# Reading a minibinder interface, side chain by side chain

The surface this binder covers is a patch of helices, strands and loops with nonpolar side chains at its centre and charged ones around its rim. It belongs to a pyridoxamine 5'-phosphate oxidase N-terminal domain-containing protein from Pseudonocardiaceae.

Target sequence: MTPDRVGVTDLEDMRQARLAVSGLAELATVARECTFLFTDADGWPAGVTMSHLWADDGVWLTAVTGRAHVAAVERDPRVGMVISNAGTDLPGRRMVRLKGRATVHRDRATLDRVLPLLAARLAPAGQERMLALLDSPRRVVIRVEIVGMPQSHDSRRVAGDGRGS

Starting binder, 88 residues: DDQEIAFIFFFFRQILKDDEKERRFLSSVFEDSDNSPEVRKSMLKFTKKLDPYDPFDPEDIERIKEEFKKFLLDFANNNDFDFKEFFQ

Predicted starting complex, target first:
């Protein structure tokens, strides 16, 4: 009897389940947080949940100096991001996975440009108060320049109900 | 929505990675779109036309890129952009 690969669709080749451009754009809009992936001080993969902001020059995040992921980016700028529909009203299971190079910005000009945009995203109804909270002495912003194309998955586009058709 | 359009501009910049003149034109359009709902509406409408394509399939990426370049040219012609810089 041959190995049990017969009847198992190549689930690693899930091209038909990938998000279209409009689906990626929808996910990026509705999902307010990502899992930010970095290499910790011991060389292990680690992640934190962070709010993300799309801009024309990349993805922006904010953090406080002294956090592990800020130090990690300064050691090794290679990072990953996973954005999913968890915690949203979007149906199915959708995700996009990105990799990029991150840089930490502490300069006033960058903070003055980016923090108001982050405040508007984090607290649309209370932007001025949110900006005041964000603009603290230890505040940094992290820019992620995305490398290559995203990878994505949308379970609604898998044949059958995702249990193997 | 500002995040949706920002992602779309980012996505097309990635597709146009090796097409510097088109990337420059796209950046110019994006700066104007902060003040032009018509640009945003046109970009969103165009993006939905791409729904049949898989943006992770190399052949579909080339089709998306070709369609987007046509869209940019049509947009430039209809809105009095100096497209000589776009093609120089």
């Amino acid at each position: 009897m041959t190995p049990d690969r017969v009847g198992v669709t190549d689930l690693e080749d899930m091209r038909q389940a990938r998000l279209a451009v409009s689906g990626l754009a929808e996910l990026a809009t509705v999902a307010r947080e990502c899992t930010f992936l970095f290499t910790d001080a011991d060389g292990w993969p680690a992640g934190v949940t962070m709010s993300h902001l799309w801009a024309d020059d990349g993805v922006w995040l904010t953090a406080v100096t002294g956090r592990a992921h800020v130090a990690a980016v300064e050691r090794d700028p290679r990072v990953g991001m996973v954005i999913s529909n968890a915690g949203t009203d979007l149906p199915g299971r959708r995700m996009v996975r990105l990799k990029g190079r991150a840089t930490v910005h502490r300069d006033r000009a960058t903070l003055d440009r980016v923090l108001p945009l982050l405040a508007a995203r984090l607290a649309p109804a209370g932007q001025e108060r949110m900006l005041a909270l964000l603009d603290s002495p230890r505040r940094v912003v992290i820019r992620v320049e995305i490398v290559g194309m995203p990878q994505s998955h949308d379970s609604r586009r898998v044949a059958g109900d995702g249990r193997g058709s | 929505d500002d995040q949706e359009i920002a992602f779309i501009f980012f996505f097309f910049r990635q597709i146009l990675k090796d097409d510097e003149k088109e990337r420059r034109f796209l950046s110019s359009v994006f700066e104007d779109s902060d003040n032009s709902p018509e640009v945003r509406k046109s970009m969103l409408k165009f993006t939905k036309k791409l729904d049949p394509y898989d943006p992770f399939d190399p052949e579909d990426i080339e089709r998306i890129k070709e369609e987007f370049k046509k869209f940019l040219l049509d947009f430039a012609n209809n809105n009095d952009f100096d497209f000589k810089e776009f093609f120089q």

Every structure and every verdict on binding here comes from computation, not measurement. Each variant makes two mutations in the binder and is compared with the running best, which begins as the starting design.

## Around target S22, W54 and D56

What would you expect from F to E at position 30 and D to S at position 51? Binder F30 rests against target D56, and binder D51 hydrogen-bonds to target S22.

Result: Expect weaker binding, likely. Binder S51 only grazes target A20, and binder E30 sits near target D56. Repulsion between the two acids and the lost hydrogen bond could both contribute.

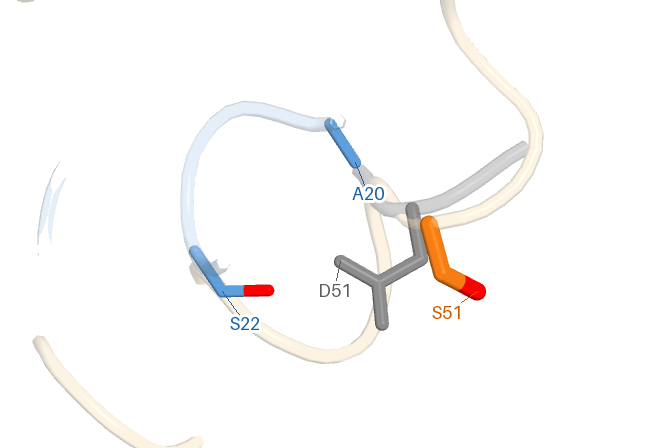
D to S at position 51 beside target A20 and S22, with the old side chain gray, the new one orange and target residues blue. Dashes in these pictures mark polar contacts in a single prediction; some don't hold up in repeat predictions, and the text doesn't count them.

Any binding penalty from Q to T at position 3 and R to K at position 13? Binder Q3 lies against target L53, W54 and R121 and hydrogen-bonds to the W54 backbone. Binder R13 bonds to the backbone of target D56.

Result: None is predicted, and no bonus either, so the running best stays. Both backbone bonds go, but binder T3 touches target T29 and hydrogen-bonds to R121, while binder D1 gains salt bridges to target R32 and R121. Gains may offset losses.

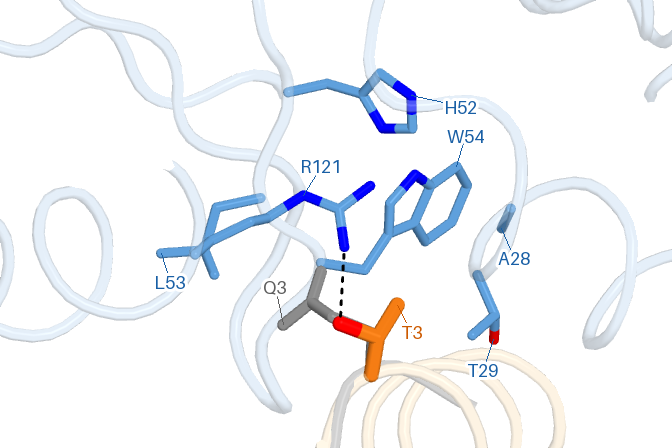
Q to T at position 3, with target T29, L53, W54 and R121.

Would R to Y at position 13 and I to K at position 64 make the binder better? Binder R13 has its bond to the target D56 backbone, while I64, in the binder's fourth helix, has no lasting target contact.

Result: Probably not; predicted binding is far worse, and the binder cannot be placed reliably. Lysine was tolerated at 13, so a bulky neutral ring may suit this acidic spot less. A charge at 64 could also disturb the binder's fold.

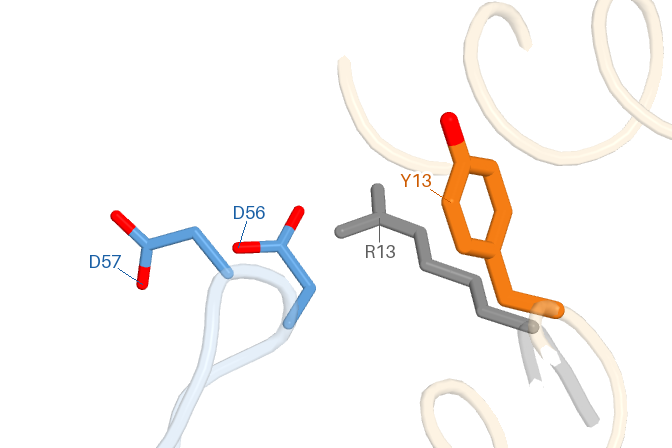
R to Y at position 13, near target D56 and D57.

## The arginine rim and the nonpolar centre

What consequence do F to P at position 30 and D to E at position 57 have for binding? Binder F30, in the second helix, touches target D56. Binder D57, in a loop, forms a salt bridge with target R15.

Result: Predicted binding becomes much weaker, with no dependable model of the complex. Glutamate keeps the charge, whereas proline tends to break helices. That makes proline the likelier culprit, though neither is tested alone.

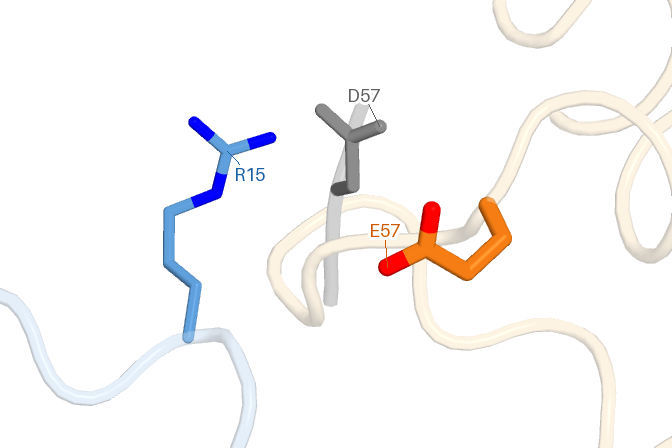
D to E at position 57 near target R15, with the variant laid onto the earlier design's pose.

What would you expect from F to Y at position 7 and D to E at position 54? Binder F7 nestles among target L24, A25, A28 and W54, and binder D54 leans on target R18.

Result: Expect much weaker binding. The binder's placement is too uncertain to give contacts. Tyrosine would push a hydroxyl into a largely nonpolar pocket, a plausible cost, but this pair cannot separate that from the change at 54.

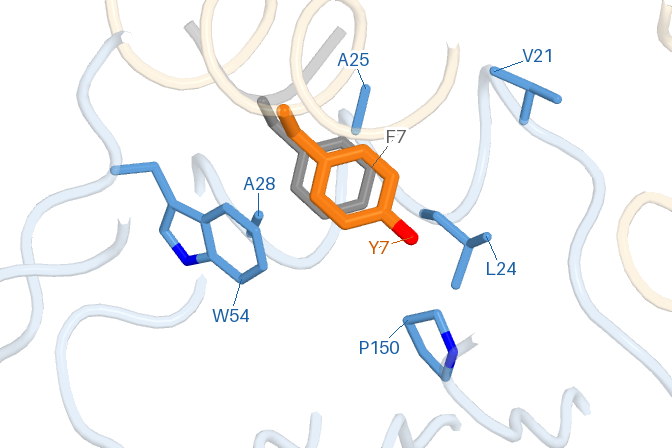
F to Y at position 7, among target L24, A25, A28 and W54.

Any binding penalty from L to K at position 50 and D to W at position 54? Binder L50 just brushes target V21, and binder D54 lies against target R18.

Result: Yes, a large predicted penalty, and no reliable docked structure. The variant removes an acid and adds a base near the target's arginines, which may be unfavorable. Leucine may also be needed to support the binder's third helix.

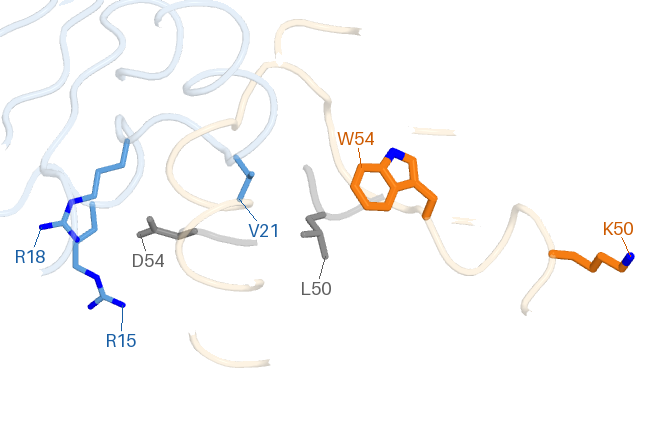
D to W at position 54 and L to K at position 50 near target R15, R18 and V21, with the variant laid onto the earlier design's pose.

## Along the binder's first helix

Would Q to N at position 3 and I to L at position 64 make the binder better? Binder Q3 reaches the backbone of target W54, and binder I64 has no regular target partner.

Result: Probably not; it looks worse in the prediction, and its position on the target is unresolved. Asparagine may be too short for glutamine's bond and unable to copy threonine's alternative, but leucine could also be responsible.

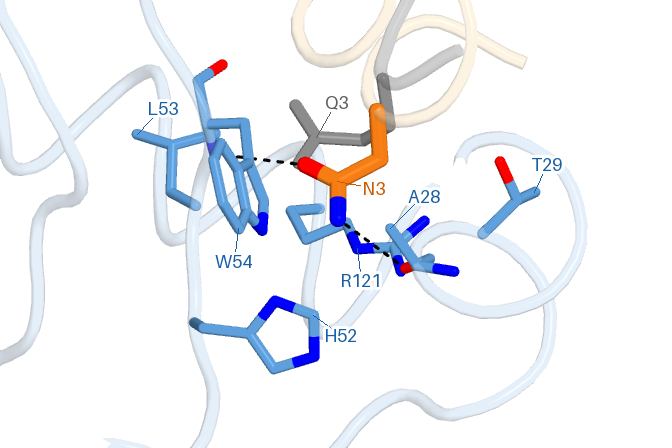
Q to N at position 3, with target L53, W54 and R121.

What consequence do D to G at position 1 and F to Y at position 11 have? Binder D1 touches target T29, and binder F11 covers target V21 and M149.

Result: Essentially none; predicted binding is unchanged, and neither mutation is kept. Binder G1 leaves the interface, and binder Y11 keeps target V21 but loses M149. The first residue's contact seems dispensable, and position 11 appears to have room for a hydroxyl.

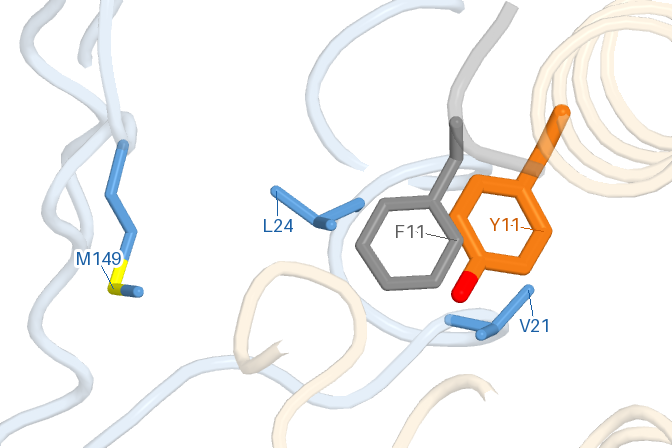
F to Y at position 11, with target V21, L24 and M149.

What would you expect from F to Q at position 10 and E to K at position 38? Binder F10 sits against target W54 and I146. E38, in the binder's third helix, makes no steady contact with the target.

Result: Expect stronger binding, probably; this variant becomes the running best, with both mutations carried forward. Binder Q10 hydrogen-bonds to the backbone of target D56, and binder R40 gains a salt bridge to that residue. An amide may suit this exposed backbone better than a ring does. Binder K38 makes no steady contact, but its charge could help indirectly.

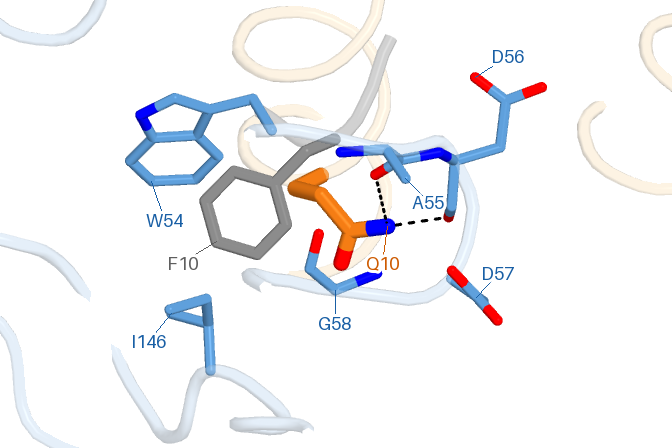
F to Q at position 10, with target W54, D56, G58 and I146.

## Beside target M149 to S152

Any binding penalty from L to F at position 50 and F to Y at position 56? Binder L50 skims target V21. Binder F56 contacts target R18, L24, P150, Q151 and S152, and its backbone hydrogen-bonds to R18.

Result: Yes, a penalty is predicted. Binder Y56 gains a bond to the target S152 backbone but loses L24, P150 and the bond to R18. Binder F50 only grazes target A20 and V21. The two larger side chains may seat the loop less well.

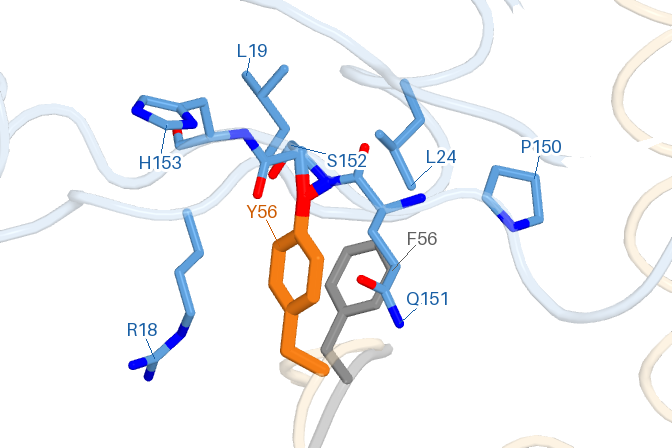
F to Y at position 56, with target R18, L24, P150, Q151 and S152.

Would I to E at position 15 and I to V at position 61 make the binder better? Binder I15 presses on target M149, which binder I61 touches lightly.

Result: Probably not; predicted binding is far worse, and no trustworthy complex emerges. A carboxylate is a poor partner for methionine and costly to bury, so position 15 is the more likely cause. Trimming position 61 could add to it.

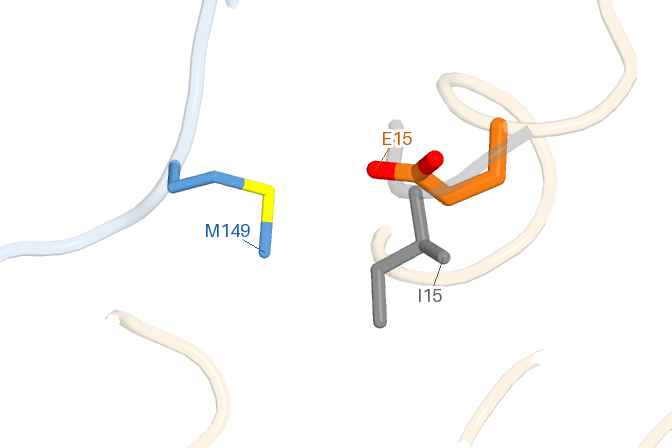
I to E at position 15, beside target M149.

## The faces toward target W54 and V21

What consequence do Q to V at position 3 and L to I at position 50 have? In the running best, binder Q3 contacts target T29, W54 and R121 and bonds to the W54 backbone. Binder L50 barely reaches target V21.

Result: Predicted binding becomes weaker. Binder V3 keeps the same neighbors but no hydrogen bond, I50 remains marginal, and binder D51 loses its bond to target S22. Threonine, similar in shape to valine, was tolerated at 3, hinting that a well-placed polar group matters there.

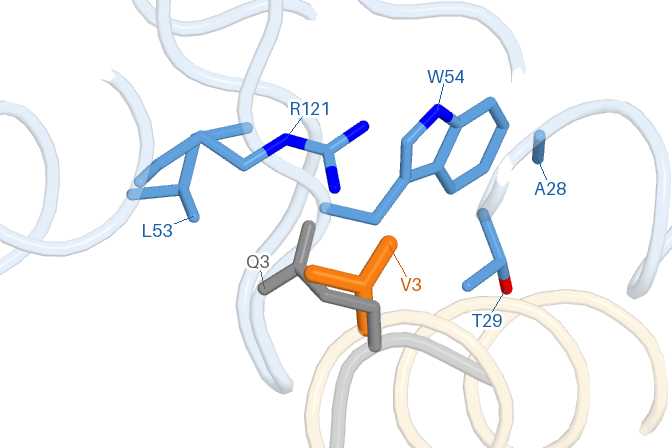
Q to V at position 3, with target T29, W54 and R121.

What would you expect from F to L at position 7 and Q to L at position 10? Binder F7 fills the pocket of target L24, A25, A28 and W54, and binder Q10 bonds to the target D56 backbone.

Result: Expect much weaker binding. Binder L7 no longer reaches target A28, and binder L10 lies on target W54 and G58 without a hydrogen bond. Binder I15 also loses target M149. An underfilled pocket and an unpaired backbone probably share the blame.

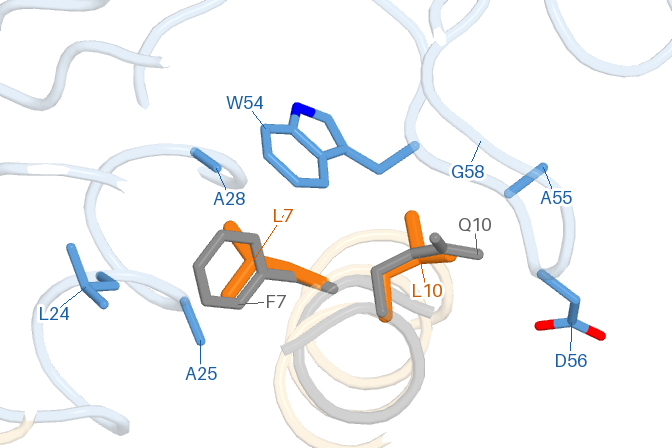
F to L at position 7 and Q to L at position 10, with target L24, A28, W54, D56 and G58.

## The binder's loop and its supporting helices

Any binding penalty from A to G at position 6 and F to E at position 56? Binder A6 fits against target W54 and A55. Binder F56 spans target R18, L24 and P150 to S152.

Result: None is predicted, nor any bonus, and the running best stands. Binder E56 trades the ring's broad contact for a salt bridge with target R18, while binder G6 hardly touches its neighbors. Both mutations may be neutral, or a gain at 56 may be cancelled by glycine loosening the helix.

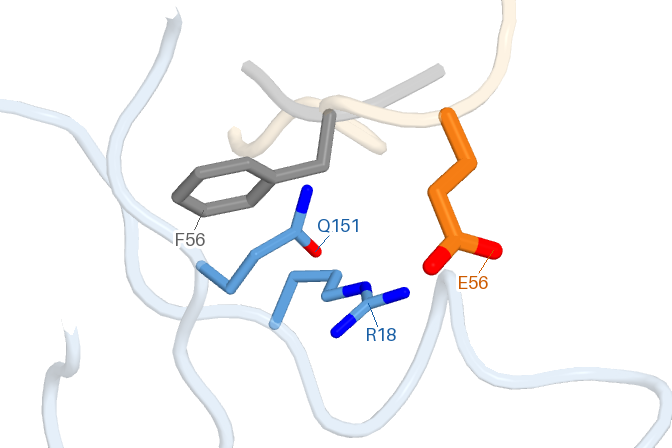
F to E at position 56 near target R18 and Q151, with the old binder laid onto the new pose.

Would D to E at position 54 and F to E at position 56 make the binder better? Binder D54 now forms a salt bridge with target R18, and binder F56 lies across R18 and the neighboring target residues.

Result: Probably, yes, and by a large predicted margin; both mutations enter the running best. Binder E54 pairs with target R157. Binder E56 takes over R18, touches target Q151, and hydrogen-bonds to both the side chain and backbone of S152. Giving each acid its own arginine may explain the gain. Neither mutation brought an improvement with its earlier partner, so the credit belongs to the pair, though the earlier loss with E54 now points more toward Y7.

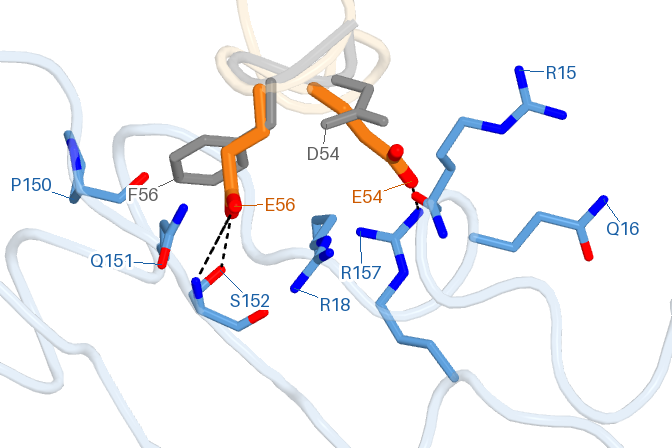
F to E at position 56 and D to E at position 54, with target R18, Q151, S152 and R157.

What consequence do S to R at position 27 and L to V at position 50 have? S27, in the binder's second helix, has no steady target contact, and binder L50 just grazes target A20.

Result: Predicted binding becomes much weaker, so both are dropped. Neither new side chain holds a target contact, and the small shifts elsewhere do not explain so large a loss. Every variant replacing L50 fares worse, suggesting a structural role, although each also carries another mutation.

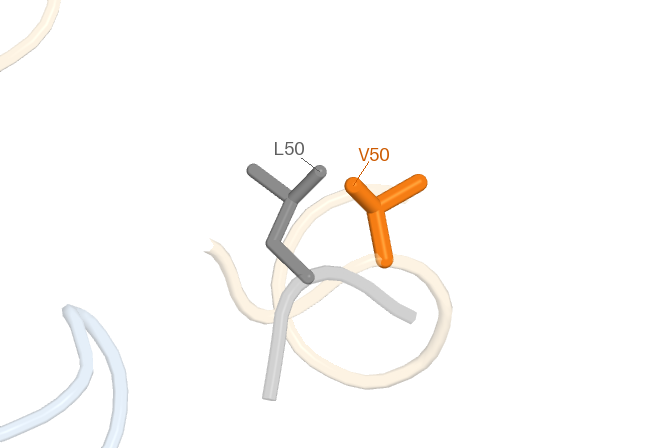
L to V at position 50, with no target residue close enough to be drawn.

## What this target wants

The best design overall carries F to Q at position 10, E to K at position 38, D to E at position 54 and F to E at position 56. It is predicted to bind far better than the start, with a confidently modelled interface.

Final binder: DDQEIAFIFQFFRQILKDDEKERRFLSSVFEDSDNSPKVRKSMLKFTKKLDPYEPEDPEDIERIKEEFKKFLLDFANNNDFDFKEFFQ

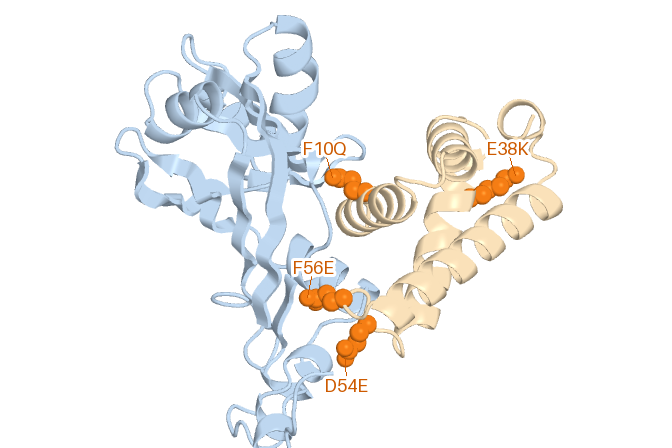
The whole final complex, with the target pale blue, the binder pale orange and side chains that differ from the start as orange spheres.

The predictions favor a nonpolar centre on the binder's first helix: phenylalanine at 7 in the pocket of target L24, A25, A28 and W54, an aromatic ring at 11 over target V21, and isoleucine at 15 against target M149.

Around that centre they favor polar groups that can reach a partner. Binder Q3 bonds to the target W54 backbone, and binder Q10 to the backbone of target A55 and G58 in the final model. Binder D51 bonds to target S22. At the rim, opposite charges pair up: binder R40 with target D56, and binder E54 and E56 with target R157 and R18.

Since the mutations come in pairs, the warnings are inferences. The predictions disfavor shrinking or adding a hydroxyl to binder F7, placing an acid against target M149 or D56, putting proline in a helix, and replacing binder L50, however little of the target it touches.